Researcher: How does this starting antibody Fv sit on its target, an SH3 domain-containing protein from Ktedonobacterales?

Target, possibly one domain of the protein: MNRPQADPRRTCHVTKDYQASSPDPISVEAYESFAVSEKRSAWEDNPAWIWVWCTDQRGKSGWMPKNIIHMDADTKVGMTSSAYNAIELTVTVGQKLTIEHEESGWYWCYDQLGNHGWVPISHVLILS

Starting design: VH: QVQLQQSGPRLVRPSQTLSLTCAISGDSVKKTYAIQSWIRQSPSRGLEWLGRTLYIDKWNNKYAVSVESRITVNPDTSRNQFTLQLNSVTPEDTALYYCARIDKEEDKEGVFDYWGQGTLVTVSS VL: QSALTQPASVSGSPGQSITISCTGTSSDIGYGYYVHWYQQHPDKAPKVLLYEDSKRASGVSSRFSGSKSGNTASLTISGLQAEDQADYHCQSYGSPDDYVFGGGTKLTVL

Predicted structure:
Amino acid sequence: MNRPQADPRRTCHVTKDYQASSPDPISVEAYESFAVSEKRSAWEDNPAWIWVWCTDQRGKSGWMPKNIIHMDADTKVGMTSSAYNAIELTVTVGQKLTIEHEESGWYWCYDQLGNHGWVPISHVLILS
Amino acid sequence: QVQLQQSGPRLVRPSQTLSLTCAISGDSVKKTYAIQSWIRQSPSRGLEWLGRTLYIDKWNNKYAVSVESRITVNPDTSRNQFTLQLNSVTPEDTALYYCARIDKEEDKEGVFDYWGQGTLVTVSS
Amino acid sequence: QSALTQPASVSGSPGQSITISCTGTSSDIGYGYYVHWYQQHPDKAPKVLLYEDSKRASGVSSRFSGSKSGNTASLTISGLQAEDQADYHCQSYGSPDDYVFGGGTKLTVL
């Protein structure tokens, strides 16, 4: 256990604007197969926060945390044990969000309208 | 280097089935990242995407709404090709038909990098 | 589903700049999807010119540039040359079909 044990009801305020980068990216159900590419990115140059470019059965692509991917090395087919959606939230300074979980430098949040999406940890401040 | 070579008839009668083949060299039709598509071009409609096949751990097809009741795209791994079948053609299906391929491994998202040479198909009695 | 809207034709003299527009809806360009541009000379297949709104394909002159705002993407050709005379197509991703093209623009160099 390396991080705050997220309280499912933890809240935060946005401290820097963030504009979502893709409106309808990769979205998979638990154990649904997807293609795993060779393209990697380390969020904020942190070698523990590796994201992998992947493509779902709809042909939609997006970044997935390396940590959650189970991949067959021969076929480059991956899957996750839980559903995953790469959708991000567009947020503005002062906005209040509820944090559901954390992965590789990002929070999976929902806003007061019930929209879900990823927000960079560096763009928010935890309120308890 | 990837190349797409088309073949098929240039004249088809109304109500018949239009069949075209796209042979791929330099890479596999089954490549996990690649999307093989058919696109047609006419003066009145410009470029029009018709459908594609996509392999991840099985073949997944999707077709444009306008033709989905009449179209089939079939991959053939043993010959490294994919085909278009368009049933019940009318003169409105007269067009220049292209096969095209997206390779999603690069930084280019959703762009058709590879095109066949085109096949002008006339539907006429 | 509707095609992306392009002017049917544009023209310019050598050395001038021209701009070709590509207008979509909130379900394609306005949703945030990338726009790609293809150049097509007579009797040739389309060839990627710009991808992801503004990135130039390998070997494409810096005279070609692209931008996108709201529902509209633009292709600008500066220093117009005779060999630029061609058809230009924009393309995006959309719903319900996967890929949506513009109607095409014929560029005439006067």

Modeller: All structures and binding effects here are computed predictions, not laboratory measurements. H: and L: mark the binder's heavy and light chains, and target residues have no prefix. Numbering is sequential along each chain, not an antibody scheme.

CDR-H1 lies against Ala35 to Ser37, and CDR-H2 covers Ser33 to Ala35 and Asp56 to Arg58. CDR-H3 reaches Thr55, Gly59 and Ser61, while the light chain meets Pro23, Asp24 and Lys60. This design is the current lead until a trial beats it.

Researcher: What does L:p.Tyr33Phe do in CDR-L1?

Modeller: It comes out behind in the prediction. L:Tyr33 rests against Pro23 and Asp24 and hydrogen-bonds to Asp24. Phenylalanine keeps the ring but lacks the hydroxyl, suggesting that this bond matters, although the variant has no reliable pose to inspect.

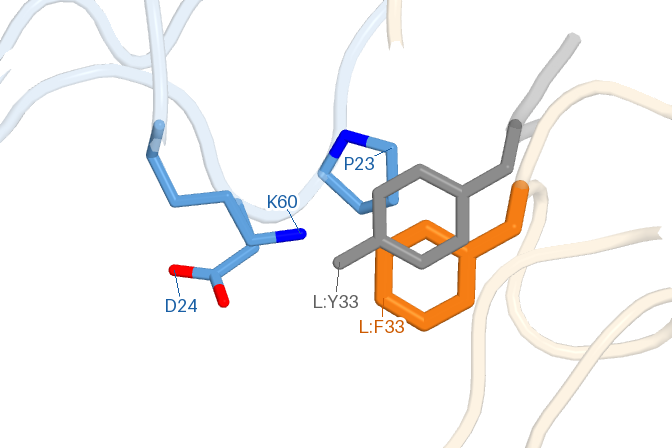
L:p.Tyr33Phe near Pro23, Asp24 and Lys60, with the old side chain gray, the new one orange and target residues blue. In every panel, a dashed line is a polar contact in that particular model; only those that persist from model to model count as bonds in the text.

Researcher: And H:p.Tyr33Trp, in CDR-H1?

Modeller: That is expected to be a much weaker binder. H:Tyr33 lies along Ala35, Val36 and Ser37. The variant cannot be placed confidently, so it is only an inference that the larger ring lacks room there.

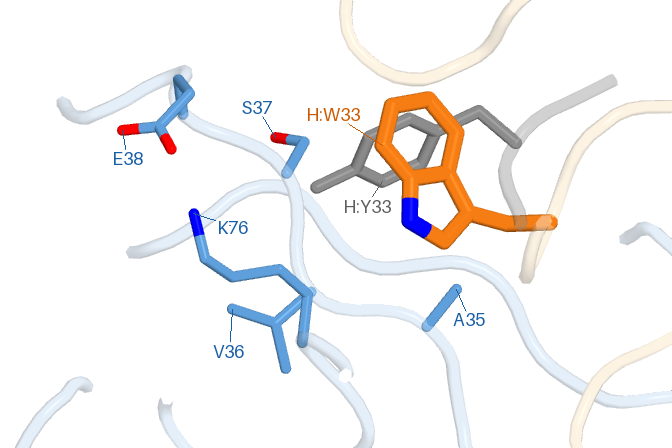
H:p.Tyr33Trp beside Ala35, Val36 and Ser37.

Researcher: How does H:p.Glu109Ser fare in CDR-H3?

Modeller: It falls far behind in the prediction. H:Glu109 only grazes Trp53, Gly59 and Ser61, and the variant has no dependable pose. Serine gives up both reach and charge, but such faint contacts don't explain so large a loss.

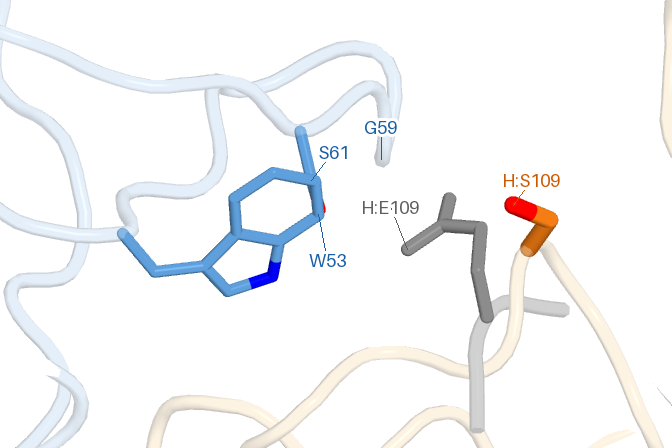
H:p.Glu109Ser laid onto the earlier design's pose, near Trp53, Gly59 and Ser61.

Researcher: What about H:p.Ile56Phe in CDR-H2?

Modeller: A much weaker binder is expected. H:Ile56 nestles against Ser33, Phe34, Ala35, Asp56 and Gln57. No trustworthy pose emerges with phenylalanine. Both are hydrophobic, so shape probably matters: a broad, flat ring may not fit where a compact, branched side chain does.

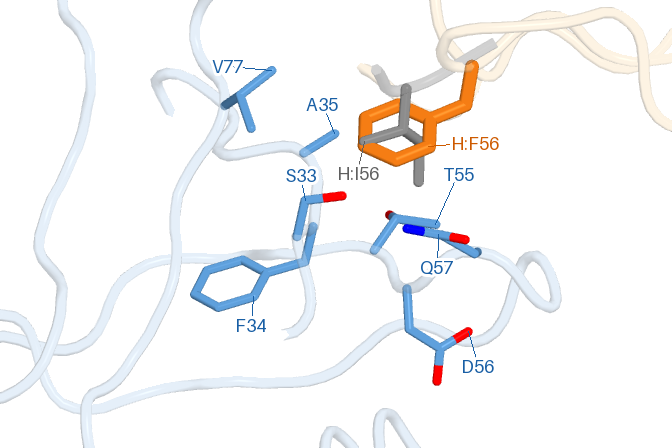
H:p.Ile56Phe among Ser33, Phe34, Ala35, Asp56 and Gln57.

Researcher: What happens with H:p.Lys104Thr in CDR-H3?

Modeller: It comes out ahead in the prediction and becomes the current lead. Lysine touches Thr55 and hydrogen-bonds to Ser61 and the Gly59 backbone. Threonine still touches Thr55, now hydrogen-bonds to it, and makes a backbone hydrogen bond with Trp53. A short, less flexible polar residue may suit these strands better. Meanwhile, H:Arg52 gains a bond to the Gln57 backbone, and H:Asn60 loses its bond to Gln57.

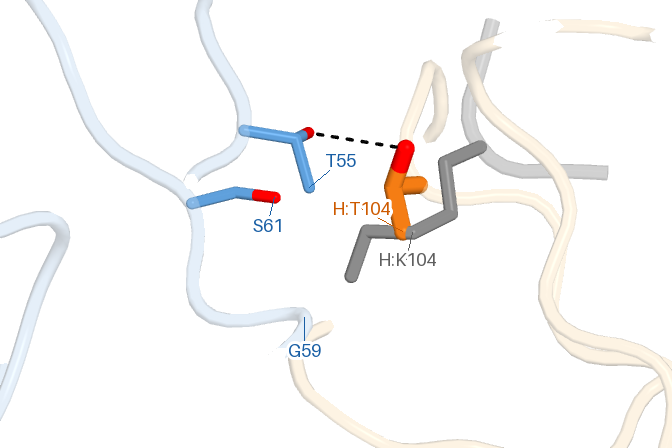
H:p.Lys104Thr with Thr55, Gly59 and Ser61.

Researcher: And L:p.Tyr93Arg in CDR-L3?

Modeller: The prediction puts it behind the current lead. Tyrosine leans on Lys60. Arginine keeps that contact and bonds to the Gly59 backbone, but brings a positive charge close to the lysine's, and repulsion plausibly outweighs the gain. Heavy-chain contacts shift too: H:Asp57 and H:Lys58 gain bonds to Gln57, while H:Tyr33 and H:Arg52 lose bonds to the target's backbone.

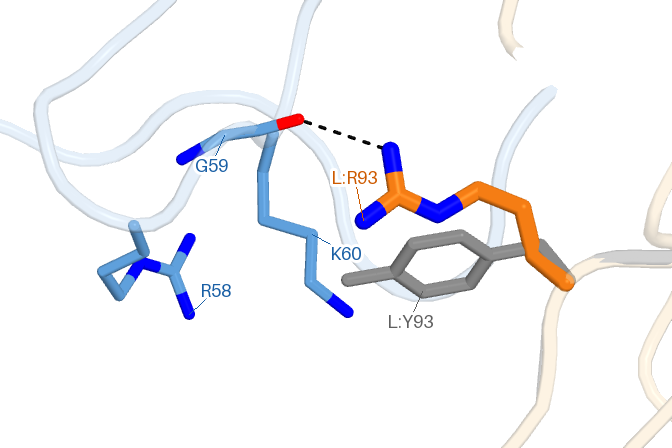
L:p.Tyr93Arg near Arg58, Gly59 and Lys60, with the old binder laid onto the new pose.

Researcher: Where does H:p.Glu105Met, in CDR-H3, come out?

Modeller: About level in the prediction, so the current lead keeps glutamate. Both residues touch Ser37. A backbone hydrogen bond with Lys39 disappears, while H:Asp57 and H:Asn60 replace H:Arg52 in bonding to Gln57. These changes may cancel, and the negative charge seems dispensable in this setting.

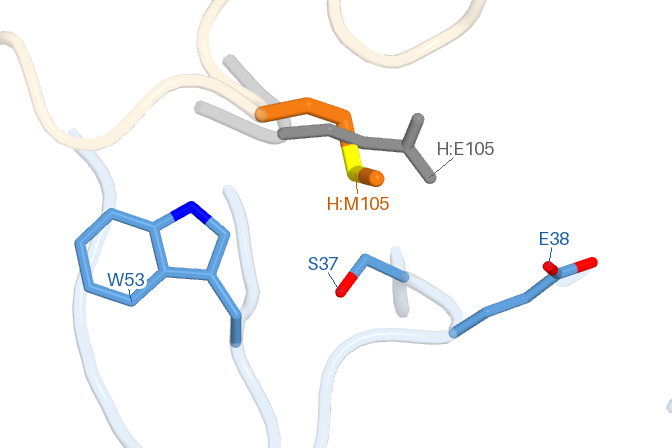
H:p.Glu105Met beside Ser37, Glu38 and Trp53.

Researcher: What does H:p.Asp57Leu do in CDR-H2?

Modeller: It is expected to give a weaker binder. Aspartate hydrogen-bonds to Ser33 and touches Val77, whereas leucine, with no polar group, keeps only the Val77 contact. The missing bond is a likely cause, though H:Ile56 also loses contact with Asp56 and H:Tyr33 its bond to the Ser37 backbone. New CDR-H3 contacts with Trp53 and Lys60 apparently don't compensate.

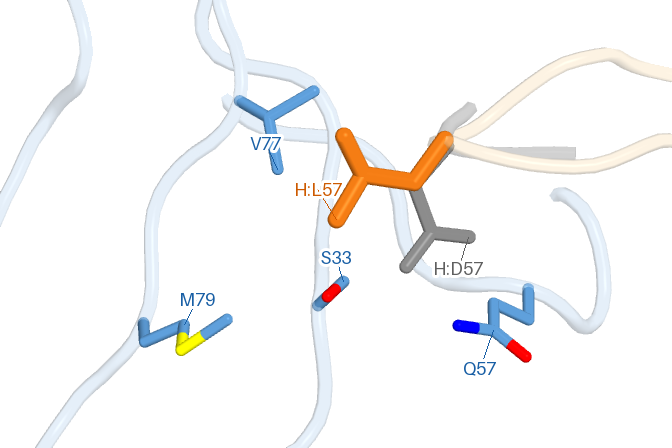
H:p.Asp57Leu with Ser33, Gln57 and Val77.

Researcher: How about H:p.Thr32Asp in CDR-H1?

Modeller: This trial lands far behind in the prediction. In the current lead, H:Thr32 just brushes Ala35, and the variant's placement is uncertain. A charge beside that nonpolar side chain could be costly, but the contacts don't establish a cause.

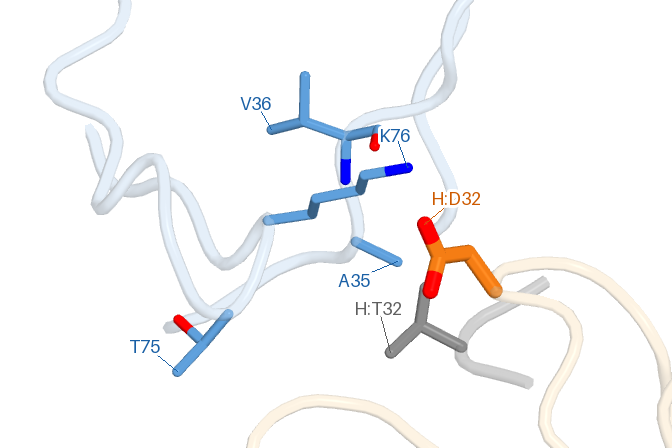
H:p.Thr32Asp near Ala35, Val36, Thr75 and Lys76.

Researcher: And L:p.Gly32Trp in CDR-L1?

Modeller: Expect a much weaker binder. Glycine makes only glancing contact with Pro23, and tryptophan yields no convincing pose. The bulky ring may crowd the interface, or the loop may need glycine's backbone freedom.

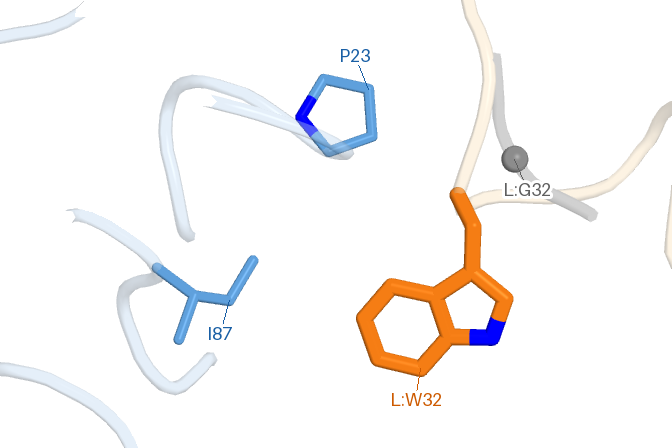
L:p.Gly32Trp with Pro23 and Ile87.

Researcher: What comes of L:p.Tyr33Arg in the same loop?

Modeller: It comes out far behind in the prediction. Tyrosine both touches Asp24 and hydrogen-bonds to it. Arginine could in principle form a salt bridge there, but no reliable pose supports one. An opposite charge seems a poor replacement for a hydroxyl held on a rigid ring.

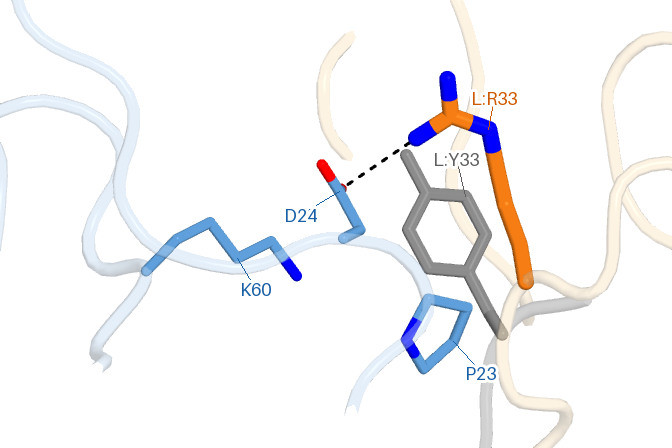
L:p.Tyr33Arg near Pro23, Asp24 and Lys60.

Researcher: And L:p.Tyr33Gly?

Modeller: This too is expected to be a much weaker binder. Glycine removes the whole side chain that meets Asp24, and the complex cannot be modelled with confidence. Together with phenylalanine and arginine, it suggests that both ring and hydroxyl contribute. L:Tyr33 stays.

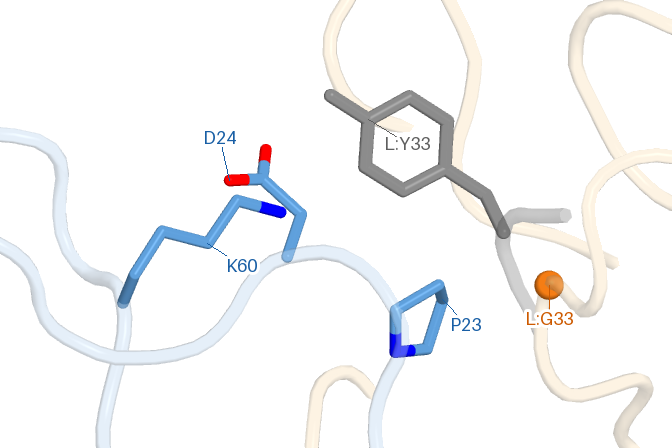
L:p.Tyr33Gly near Pro23, Asp24 and Lys60.

Researcher: How does H:p.Asp107Ile fare in CDR-H3?

Modeller: It is expected to be a stronger binder and becomes the current lead, with H:Thr104 retained. Aspartate forms a salt bridge with Lys39, while isoleucine settles against Lys39, Trp53 and Trp63. Covering those rings and the lysine's hydrocarbon stem is probably worth more than a charge pair that competes with water. The bonds to Gln57 also rearrange, but the same shift accompanies H:p.Glu105Met without a net gain.

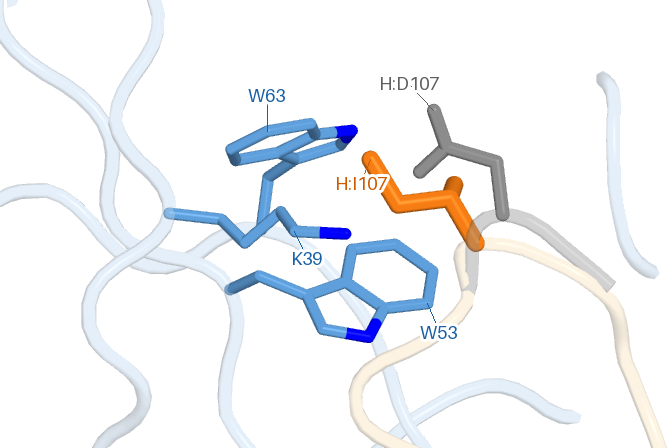
H:p.Asp107Ile with Lys39, Trp53 and Trp63.

Researcher: What about H:p.Tyr33Thr in CDR-H1?

Modeller: It moves ahead in the prediction, and the substitution joins the current lead. Where tyrosine spans Ala35, Val36 and Ser37, threonine touches only Ser37. However, H:Glu105 now meets Ser37 and bonds to the Glu38 backbone, giving up its backbone bond with Lys39. A smaller residue may let CDR-H3 settle against this target loop, which also fits tryptophan's poor showing.

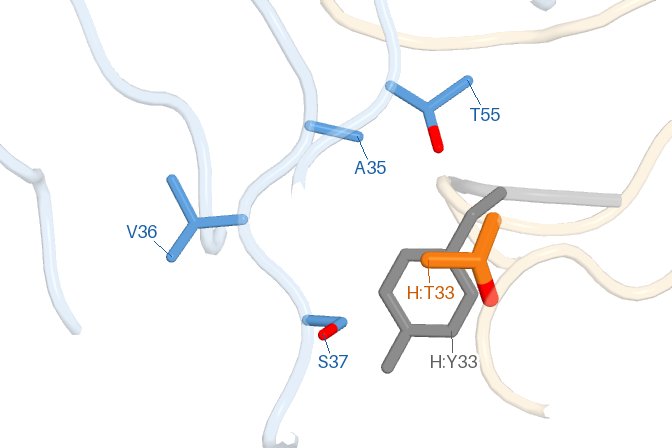
H:p.Tyr33Thr beside Ala35, Val36, Ser37 and Thr55.

Researcher: And H:p.Thr104Phe in CDR-H3?

Modeller: The prediction leaves it far behind. Phenylalanine keeps the backbone bond with Trp53 and lies against Thr55, Gly59 and Ser61, but cannot make threonine's hydrogen bond to Thr55. H:Ile35 also parts from Gly59, and H:Asp57 loses its bond to Gln57. As with lysine, a larger residue lacking the Thr55 bond seems to fit less well.

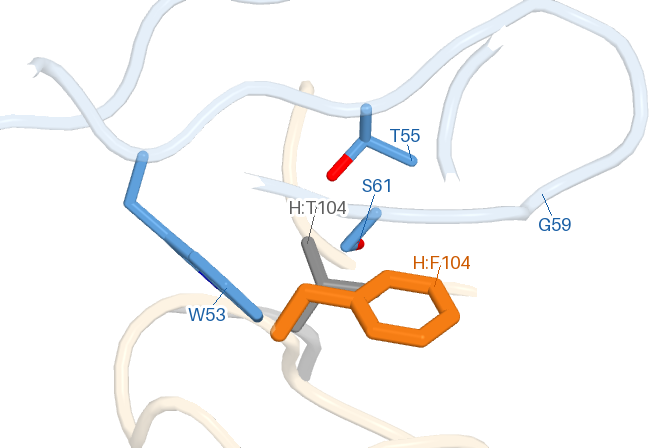
H:p.Thr104Phe among Trp53, Thr55, Gly59 and Ser61.

Researcher: Which design is best overall?

Modeller: The one carrying H:p.Lys104Thr, H:p.Asp107Ile and H:p.Tyr33Thr. It comes out far ahead of the start in the prediction, with moderate confidence in its modelled interface.

Its sequence: VH: QVQLQQSGPRLVRPSQTLSLTCAISGDSVKKTTAIQSWIRQSPSRGLEWLGRTLYIDKWNNKYAVSVESRITVNPDTSRNQFTLQLNSVTPEDTALYYCARIDTEEIKEGVFDYWGQGTLVTVSS VL: QSALTQPASVSGSPGQSITISCTGTSSDIGYGYYVHWYQQHPDKAPKVLLYEDSKRASGVSSRFSGSKSGNTASLTISGLQAEDQADYHCQSYGSPDDYVFGGGTKLTVL

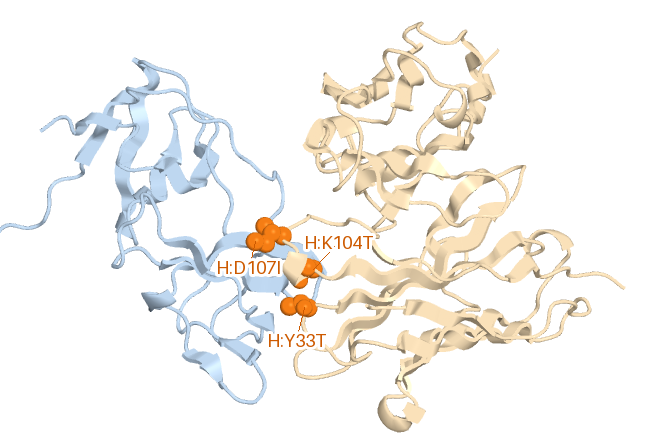
The whole final complex, with the target pale blue, the binder pale orange and side chains that differ from the start as orange spheres.

Researcher: What does this target want from a binder?

Modeller: In CDR-H3, the predictions favor a small hydroxyl-bearing residue, H:Thr104, against Thr55, and a branched hydrophobic one, H:Ile107, over Lys39, Trp53 and Trp63. They favor keeping H:Glu109, which bonds to the Ser61 backbone in the best design, while H:Glu105 tolerates methionine. In the other heavy-chain loops, they prefer small H:Thr33 by Ser37, compact H:Ile56 against Phe34 and Ala35, and polar H:Asp57 for Ser33 and Gln57. On the light chain, they favor tyrosines: L:Tyr33 offers its ring and hydroxyl to Pro23 and Asp24, and L:Tyr93 rests on Lys60.

They argue against large rings in place of H:Thr33, H:Ile56, H:Thr104 or L:Gly32, a positive charge beside Lys60, and aspartate in place of H:Thr32. Even lightly touching positions can be costly to change, so the predictions favor matching each site's size and polarity over simply adding contacts.